The target is the ricin B lectin domain-containing protein from Galerina marginata.

Target sequence: MSLAPGIYLIRNRKTGFYIVPNNKTSSGDLVTTIKIGDQVPKEAKLTVSVDRTGVYTIESDSNLSVADSGKTDKNGKRYLEWQEGDYQWSIKAASTGLWNIKLVNDPKFAADNFTIGRNVILVENGDASETRWEFVSSG

Starting nanobody, numbered sequentially along the chain: QVQLVESGGGLVQVGGSLRLSCVVSGSTLYNGKIGWYRQAPGKRREMVADIKSYSIITYAGSVKGRFTISRDNAKKTSYLQMNNVKPEDTGVYYCRLKRFFAYWGQGTQVTVSS

Structure prediction before any mutation:
Amino acid sequence: MSLAPGIYLIRNRKTGFYIVPNNKTSSGDLVTTIKIGDQVPKEAKLTVSVDRTGVYTIESDSNLSVADSGKTDKNGKRYLEWQEGDYQWSIKAASTGLWNIKLVNDPKFAADNFTIGRNVILVENGDASETRWEFVSSG
Amino acid sequence: QVQLVESGGGLVQVGGSLRLSCVVSGSTLYNGKIGWYRQAPGKRREMVADIKSYSIITYAGSVKGRFTISRDNAKKTSYLQMNNVKPEDTGVYYCRLKRFFAYWGQGTQVTVSS
Repeated sequence: MSLAPGIYLIRNRKTGFYIVPNNKTSSGDLVTTIKIGDQVPKEAKLTVSVDRTGVYTIESDSNLSVADSGKTDKNGKRYLEWQEGDYQWSIKAASTGLWNIKLVNDPKFAADNFTIGRNVILVENGDASETRWEFVSSG
Repeated sequence: QVQLVESGGGLVQVGGSLRLSCVVSGSTLYNGKIGWYRQAPGKRREMVADIKSYSIITYAGSVKGRFTISRDNAKKTSYLQMNNVKPEDTGVYYCRLKRFFAYWGQGTQVTVSS
């Protein structure tokens, strides 16, 4: 019941939106979600890697990683950024075909912030549907 | 099994140069990202540079302009050229190969002395 490493589209259960950088994404930019139509942009294909301790990274084709920014916005929401380097995640099955993306040593879960800015935030409740992600094989 | 072996570490004077090598066995480098990381005593292991392709290279801000990462896929080798070294460059330098799985070498010690 572990996620195999590979190339994935990462889609939120609640919104159906995907984590996608664009071709102008730079280090420090927000991790956002967007709706994808019938044509899947190449940037939506994210590389999910795992080390021997079972810890994951999620990277764009331009070598940026999904990262905890360590910052909160003015609404108190801790948010994710695209950053250079590797950033570690715990990815665990939440239910059949659905996964939580969680900080390794902290009970904070990536969630689609569907009502504000279309960005990904960290929340403490891993049971909500916005914390459930589908990893759609794209390899 | 995949193995990474670093070499070329040692003692170097402030302002001097040193070239580290990482030889990979048991895997091709093709489609792999090679990274160099370092760890000073009492500090976390930090990225120094990585190279995803011959043209996609990232450096830590503290080494930009002084260090150069390269790779030779035919020889299954990555190099880290360290120029104008500073005392804060002291540490154990680790090579890392990341394809779908990540592999680490055992490390090579670099000591910068005045």

All structures and effects described here are computed by a structural model, and none has been verified by measurement.

## Variant 1: F100N

In the binder's CDR3, F100 rests against the target's P5, G6, I7 and T47 and pairs its backbone with target V50. With F100N, the predicted association with the target deteriorates. The model no longer places the binder reliably, probably because a small polar amide cannot cover this largely nonpolar patch as the ring does.

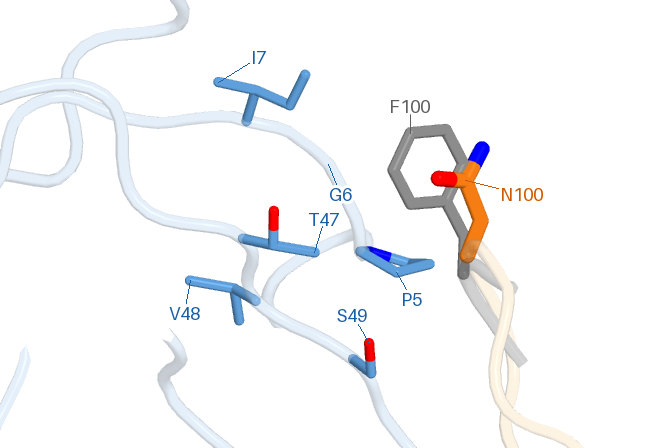
F100N beside target P5, G6, I7 and T47, with the old side chain gray, the new one orange and target residues blue. Each close-up shows one of several predicted models, with close polar atoms joined by dashes; some don't hold up in repeat predictions, and the text doesn't count them.

## Variant 2: K33R

The binder's K33, in CDR1, forms salt bridges with target E59 and D86 and a hydrogen bond to target N63. Compared with the baseline, K33R is predicted to reduce affinity. No dependable binding geometry emerges. Arginine keeps the charge, so its longer, broader shape may be the problem.

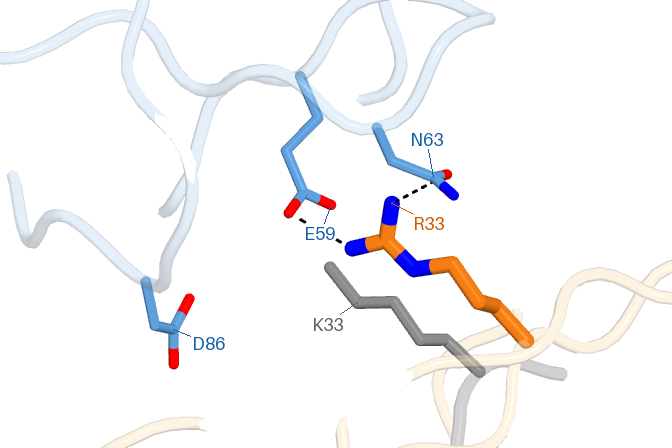
K33R with target E59, N63 and D86.

## Variant 3: K98M

K98 in the binder's CDR3 bridges to the same target acids, E59 and D86, hydrogen-bonds to T57 and touches S49. The way I read the prediction, K98M is a loss for binding. The binder's placement becomes uncertain. Methionine is similar in length but neutral, which suggests that the charged tip matters.

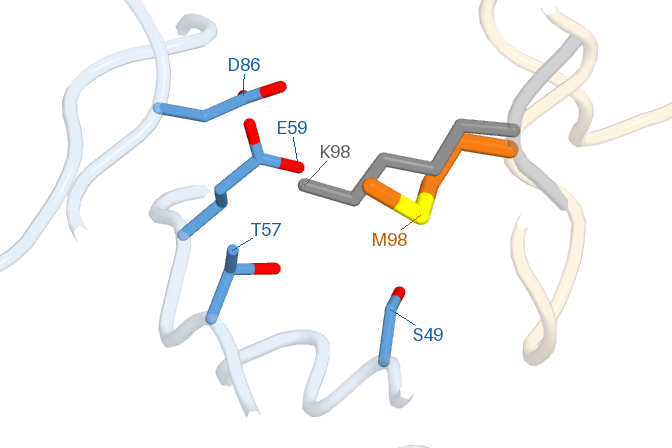
K98M with target S49, T57, E59 and D86.

## Variant 4: F101E

The binder's F101, also in CDR3, lies against target P5 and V50. The F101E change compromises predicted affinity. The model cannot settle on a complex, plausibly because a carboxylate is costly to bury against proline and valine.

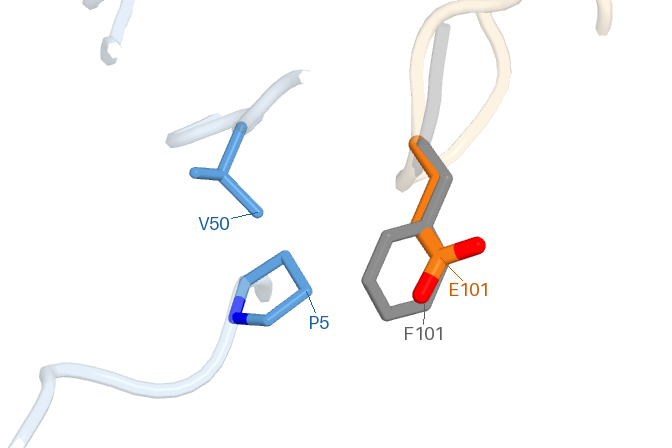
F101E with target P5 and V50.

## Variant 5: T58D

In the binder's CDR2, T58 hydrogen-bonds to target N63 and touches target E84. With T58D, the modelled association seems to weaken. There is no trustworthy structure to inspect, but repulsion between the new aspartate and E84 is a reasonable guess.

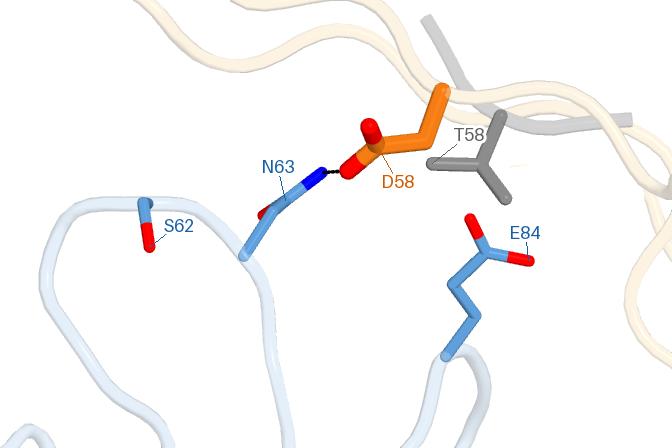
T58D with target S62, N63 and E84.

## Variant 6: K52N

The binder's K52, in CDR2, hydrogen-bonds to the backbone of target S60 and leans on N63. Against the baseline, still the starting design, K52N is predicted to enhance affinity, so it carries forward.

N52 keeps the N63 contact and bonds to the backbone of target D61 instead. Binder Y54 now touches D61 and the backbone of binder I56 bonds to N63, while binder R99 loses its backbone bond to target S49. The shorter side chain probably lets CDR2 settle closer to this target loop.

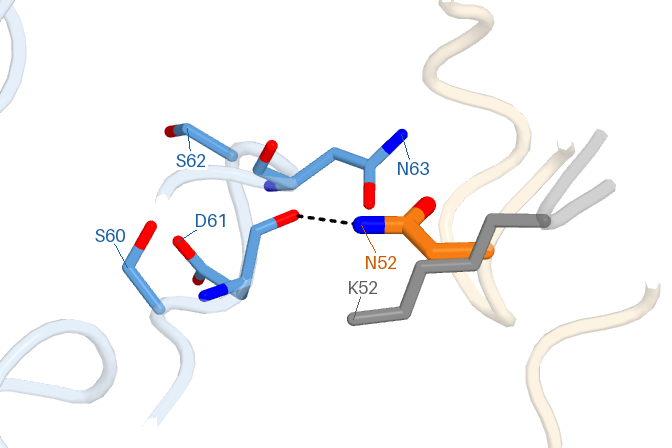
K52N with target S60, D61, S62 and N63.

## Variant 7: K33R with N52 in place

On the new baseline, binder K33 still engages target E59, D86 and N63. Here K33R is expected to compromise affinity severely. The binder again lacks a reliable position, so the altered CDR2 apparently does not help arginine fit.

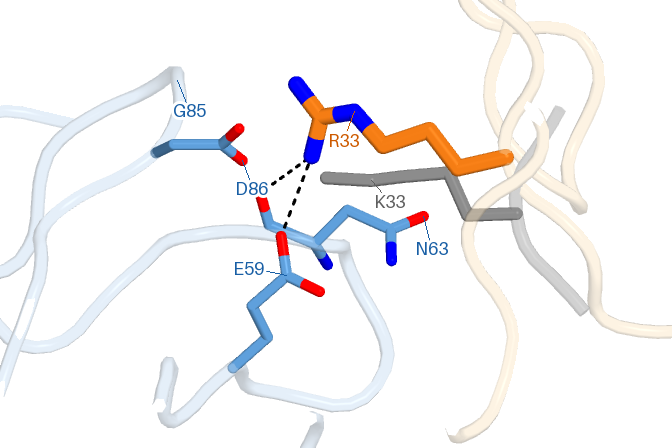
K33R with target E59, N63, G85 and D86.

## Variant 8: I56Q

I56 in the binder's CDR2 nestles against target S62 and N63, with its backbone hydrogen-bonded to N63. As I read the model, I56Q is a loss for binding. Q56 touches only S62. A flexible polar chain may brace the loop against N63 less well than branched isoleucine.

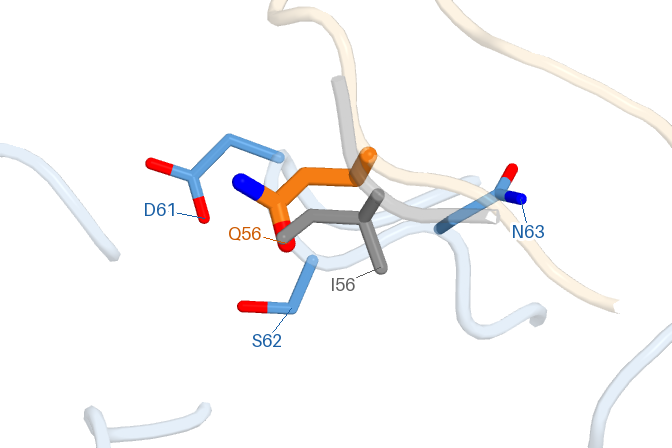
I56Q with target D61, S62 and N63.

## Variant 9: D50F

The binder's D50, in CDR2, hydrogen-bonds to target N63. With D50F, the computed association deteriorates.

The ring touches N63, and binder M47 and R96 gain close contacts with target E84 and D86, respectively. However, binder K33 loses its links to N63 and D86, and binder I56 no longer rests on N63. The bulky ring seems to disrupt a polar network worth more than the added contact.

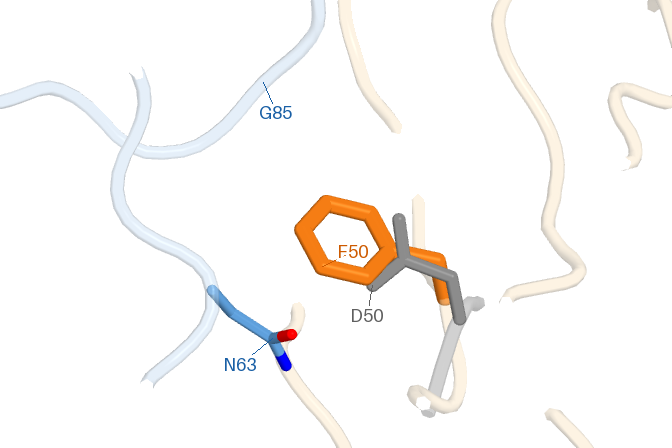
D50F with target N63 and G85.

## Variant 10: I56S

This change returns to binder I56, which contacts target S62 and N63. Relative to the baseline, I56S is predicted to reduce affinity sharply.

S56 keeps S62 and bonds to the backbone of target D61, and binder K98 gains contact with target T57. As with glutamine, though, this position loses its hold on N63. Both results suggest that nonpolar bulk is useful here.

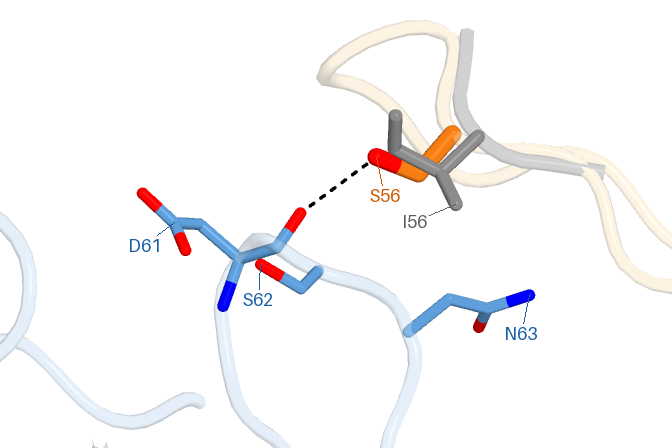
I56S with target D61, S62 and N63.

## Variant 11: T58V

Binder T58 offers a hydroxyl to target N63 and sits against target E84. Going by the prediction, I count T58V as a gain for binding, and it joins the baseline.

V58 gives up the hydrogen bond but fits against both N63 and E84. Valine has nearly threonine's shape and may be easier to bury. Together with T58D, this points to a preference for a compact, uncharged side chain.

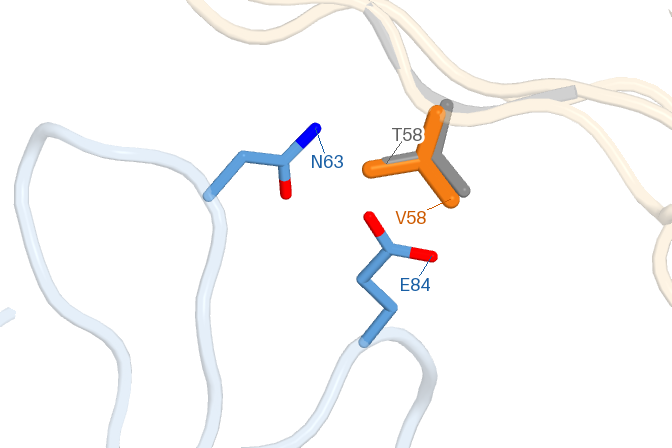
T58V with target N63 and E84.

## Variant 12: A102I

In the current baseline, A102 in the binder's CDR3 only grazes target V50 and D51. The A102I change boosts predicted affinity and is kept.

I102 makes firm contact with D51. Binder Y54 also gains a hydrogen bond to target D61, and binder K98 draws against target T57 and E59. The larger side chain likely fills space that alanine leaves open.

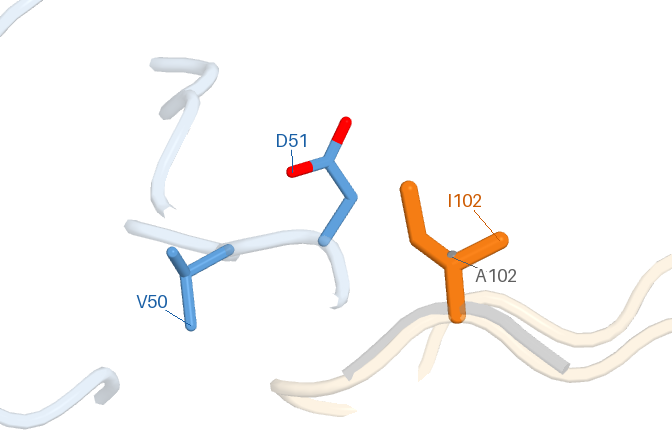
A102I with target V50 and D51.

## Variant 13: K33P

Proline now replaces binder K33, the partner of target E59, D86 and N63. With K33P, the modelled association deteriorates greatly.

P33 makes no lasting target contact, and binder Y54 loses its bond to target D61. Binder framework residues Y37 and M47 pick up target D86 and E84, respectively, but apparently cannot make up for the lost salt bridges. Proline may also distort the backbone.

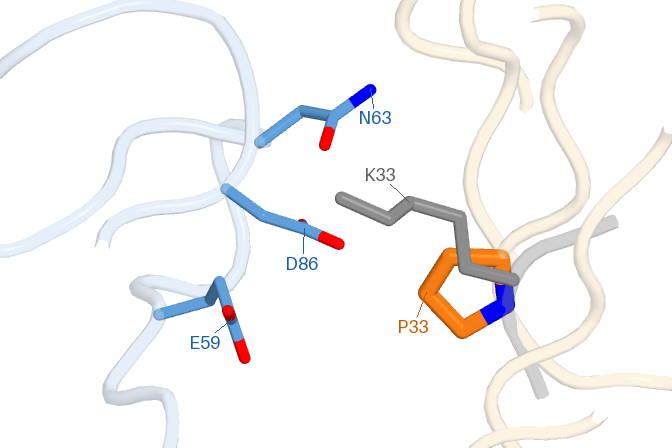
K33P with target E59, N63 and D86.

## Variant 14: K33R with N52, V58 and I102 in place

Binder K33 still bridges target E59 and D86 and bonds to N63. Compared with this baseline, K33R is predicted to lower affinity substantially.

R33 keeps the salt bridges but merely touches N63, and the binder shifts. CDR3 gains contacts with target S49 and T47, while binder D50 loses its hydrogen bond to target N63, and binder N52 and Y54 lose theirs to D61. Accommodating arginine seems to displace CDR2, which may also explain the earlier K33R results.

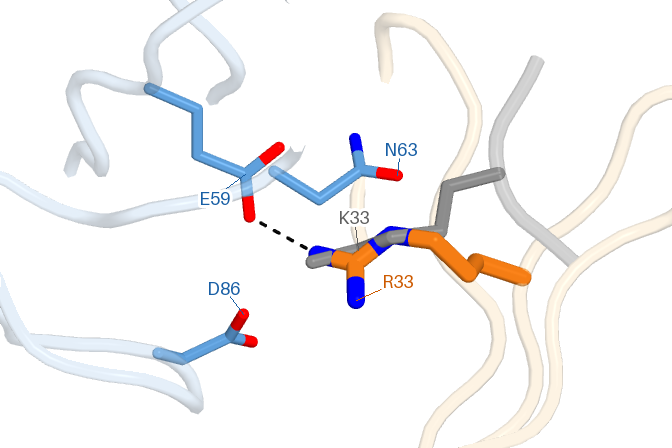
K33R with target E59, N63 and D86.

## Variant 15: G32F

G32 in the binder's CDR1 has no persistent contact with the target. To my eye, G32F is a predicted gain for binding, and it is retained.

F32 does not engage the target either. Binder R99 regains its backbone bond to target S49 and binder F100 touches T47, while binder K98 loses close contact with S49, T57 and E59 but keeps its polar bonds. These contacts do not clearly explain the result, though replacing glycine might stiffen the loop.

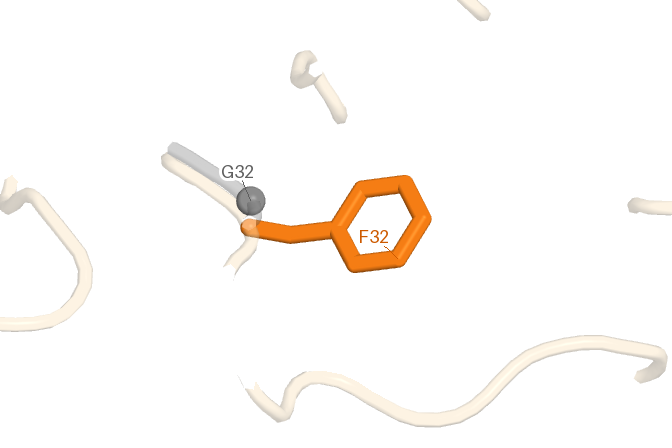
G32F, with no target residue close enough to be drawn.

## What this target wants from a binder

The best design combines G32F, K52N, T58V and A102I. It is predicted to bind far better than the starting nanobody, with a confidently modelled interface.

Final sequence: QVQLVESGGGLVQVGGSLRLSCVVSGSTLYNFKIGWYRQAPGKRREMVADINSYSIIVYAGSVKGRFTISRDNAKKTSYLQMNNVKPEDTGVYYCRLKRFFIYWGQGTQVTVSS

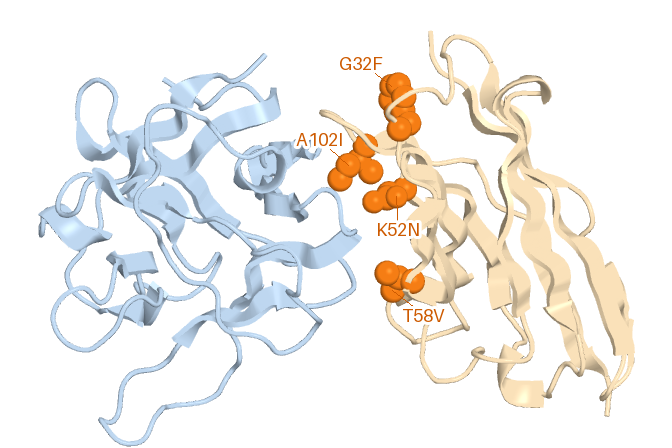
The whole final complex, with the target pale blue, the binder pale orange and side chains that differ from the start as orange spheres.

The predictions favor positive charge facing target E59 and D86, supplied by binder K33 and K98, with R96 also reaching D86. At binder position 33, lysine is preferred even over arginine.

Along the target's strands, they favor large nonpolar side chains in CDR3: F100 over P5, G6, I7 and T47, F101 against P5 and V50, and I102 beside D51. The backbones of binder R99 and F100 add hydrogen bonds to target S49 and V50.

Around target D61 to N63, close fit seems to count most. Binder N52 and Y54 supply hydrogen bonds to D61, while nonpolar I56 and V58 rest against N63. Phenylalanine at binder position 32 appears to help indirectly.

On the binder, the predictions argue against removing the charge at 33 or 98, enlarging 33 or 50, placing an acid at 58 or 101, and making 56 or 100 polar. An extra contact seldom seems to pay if it loosens the network around target N63.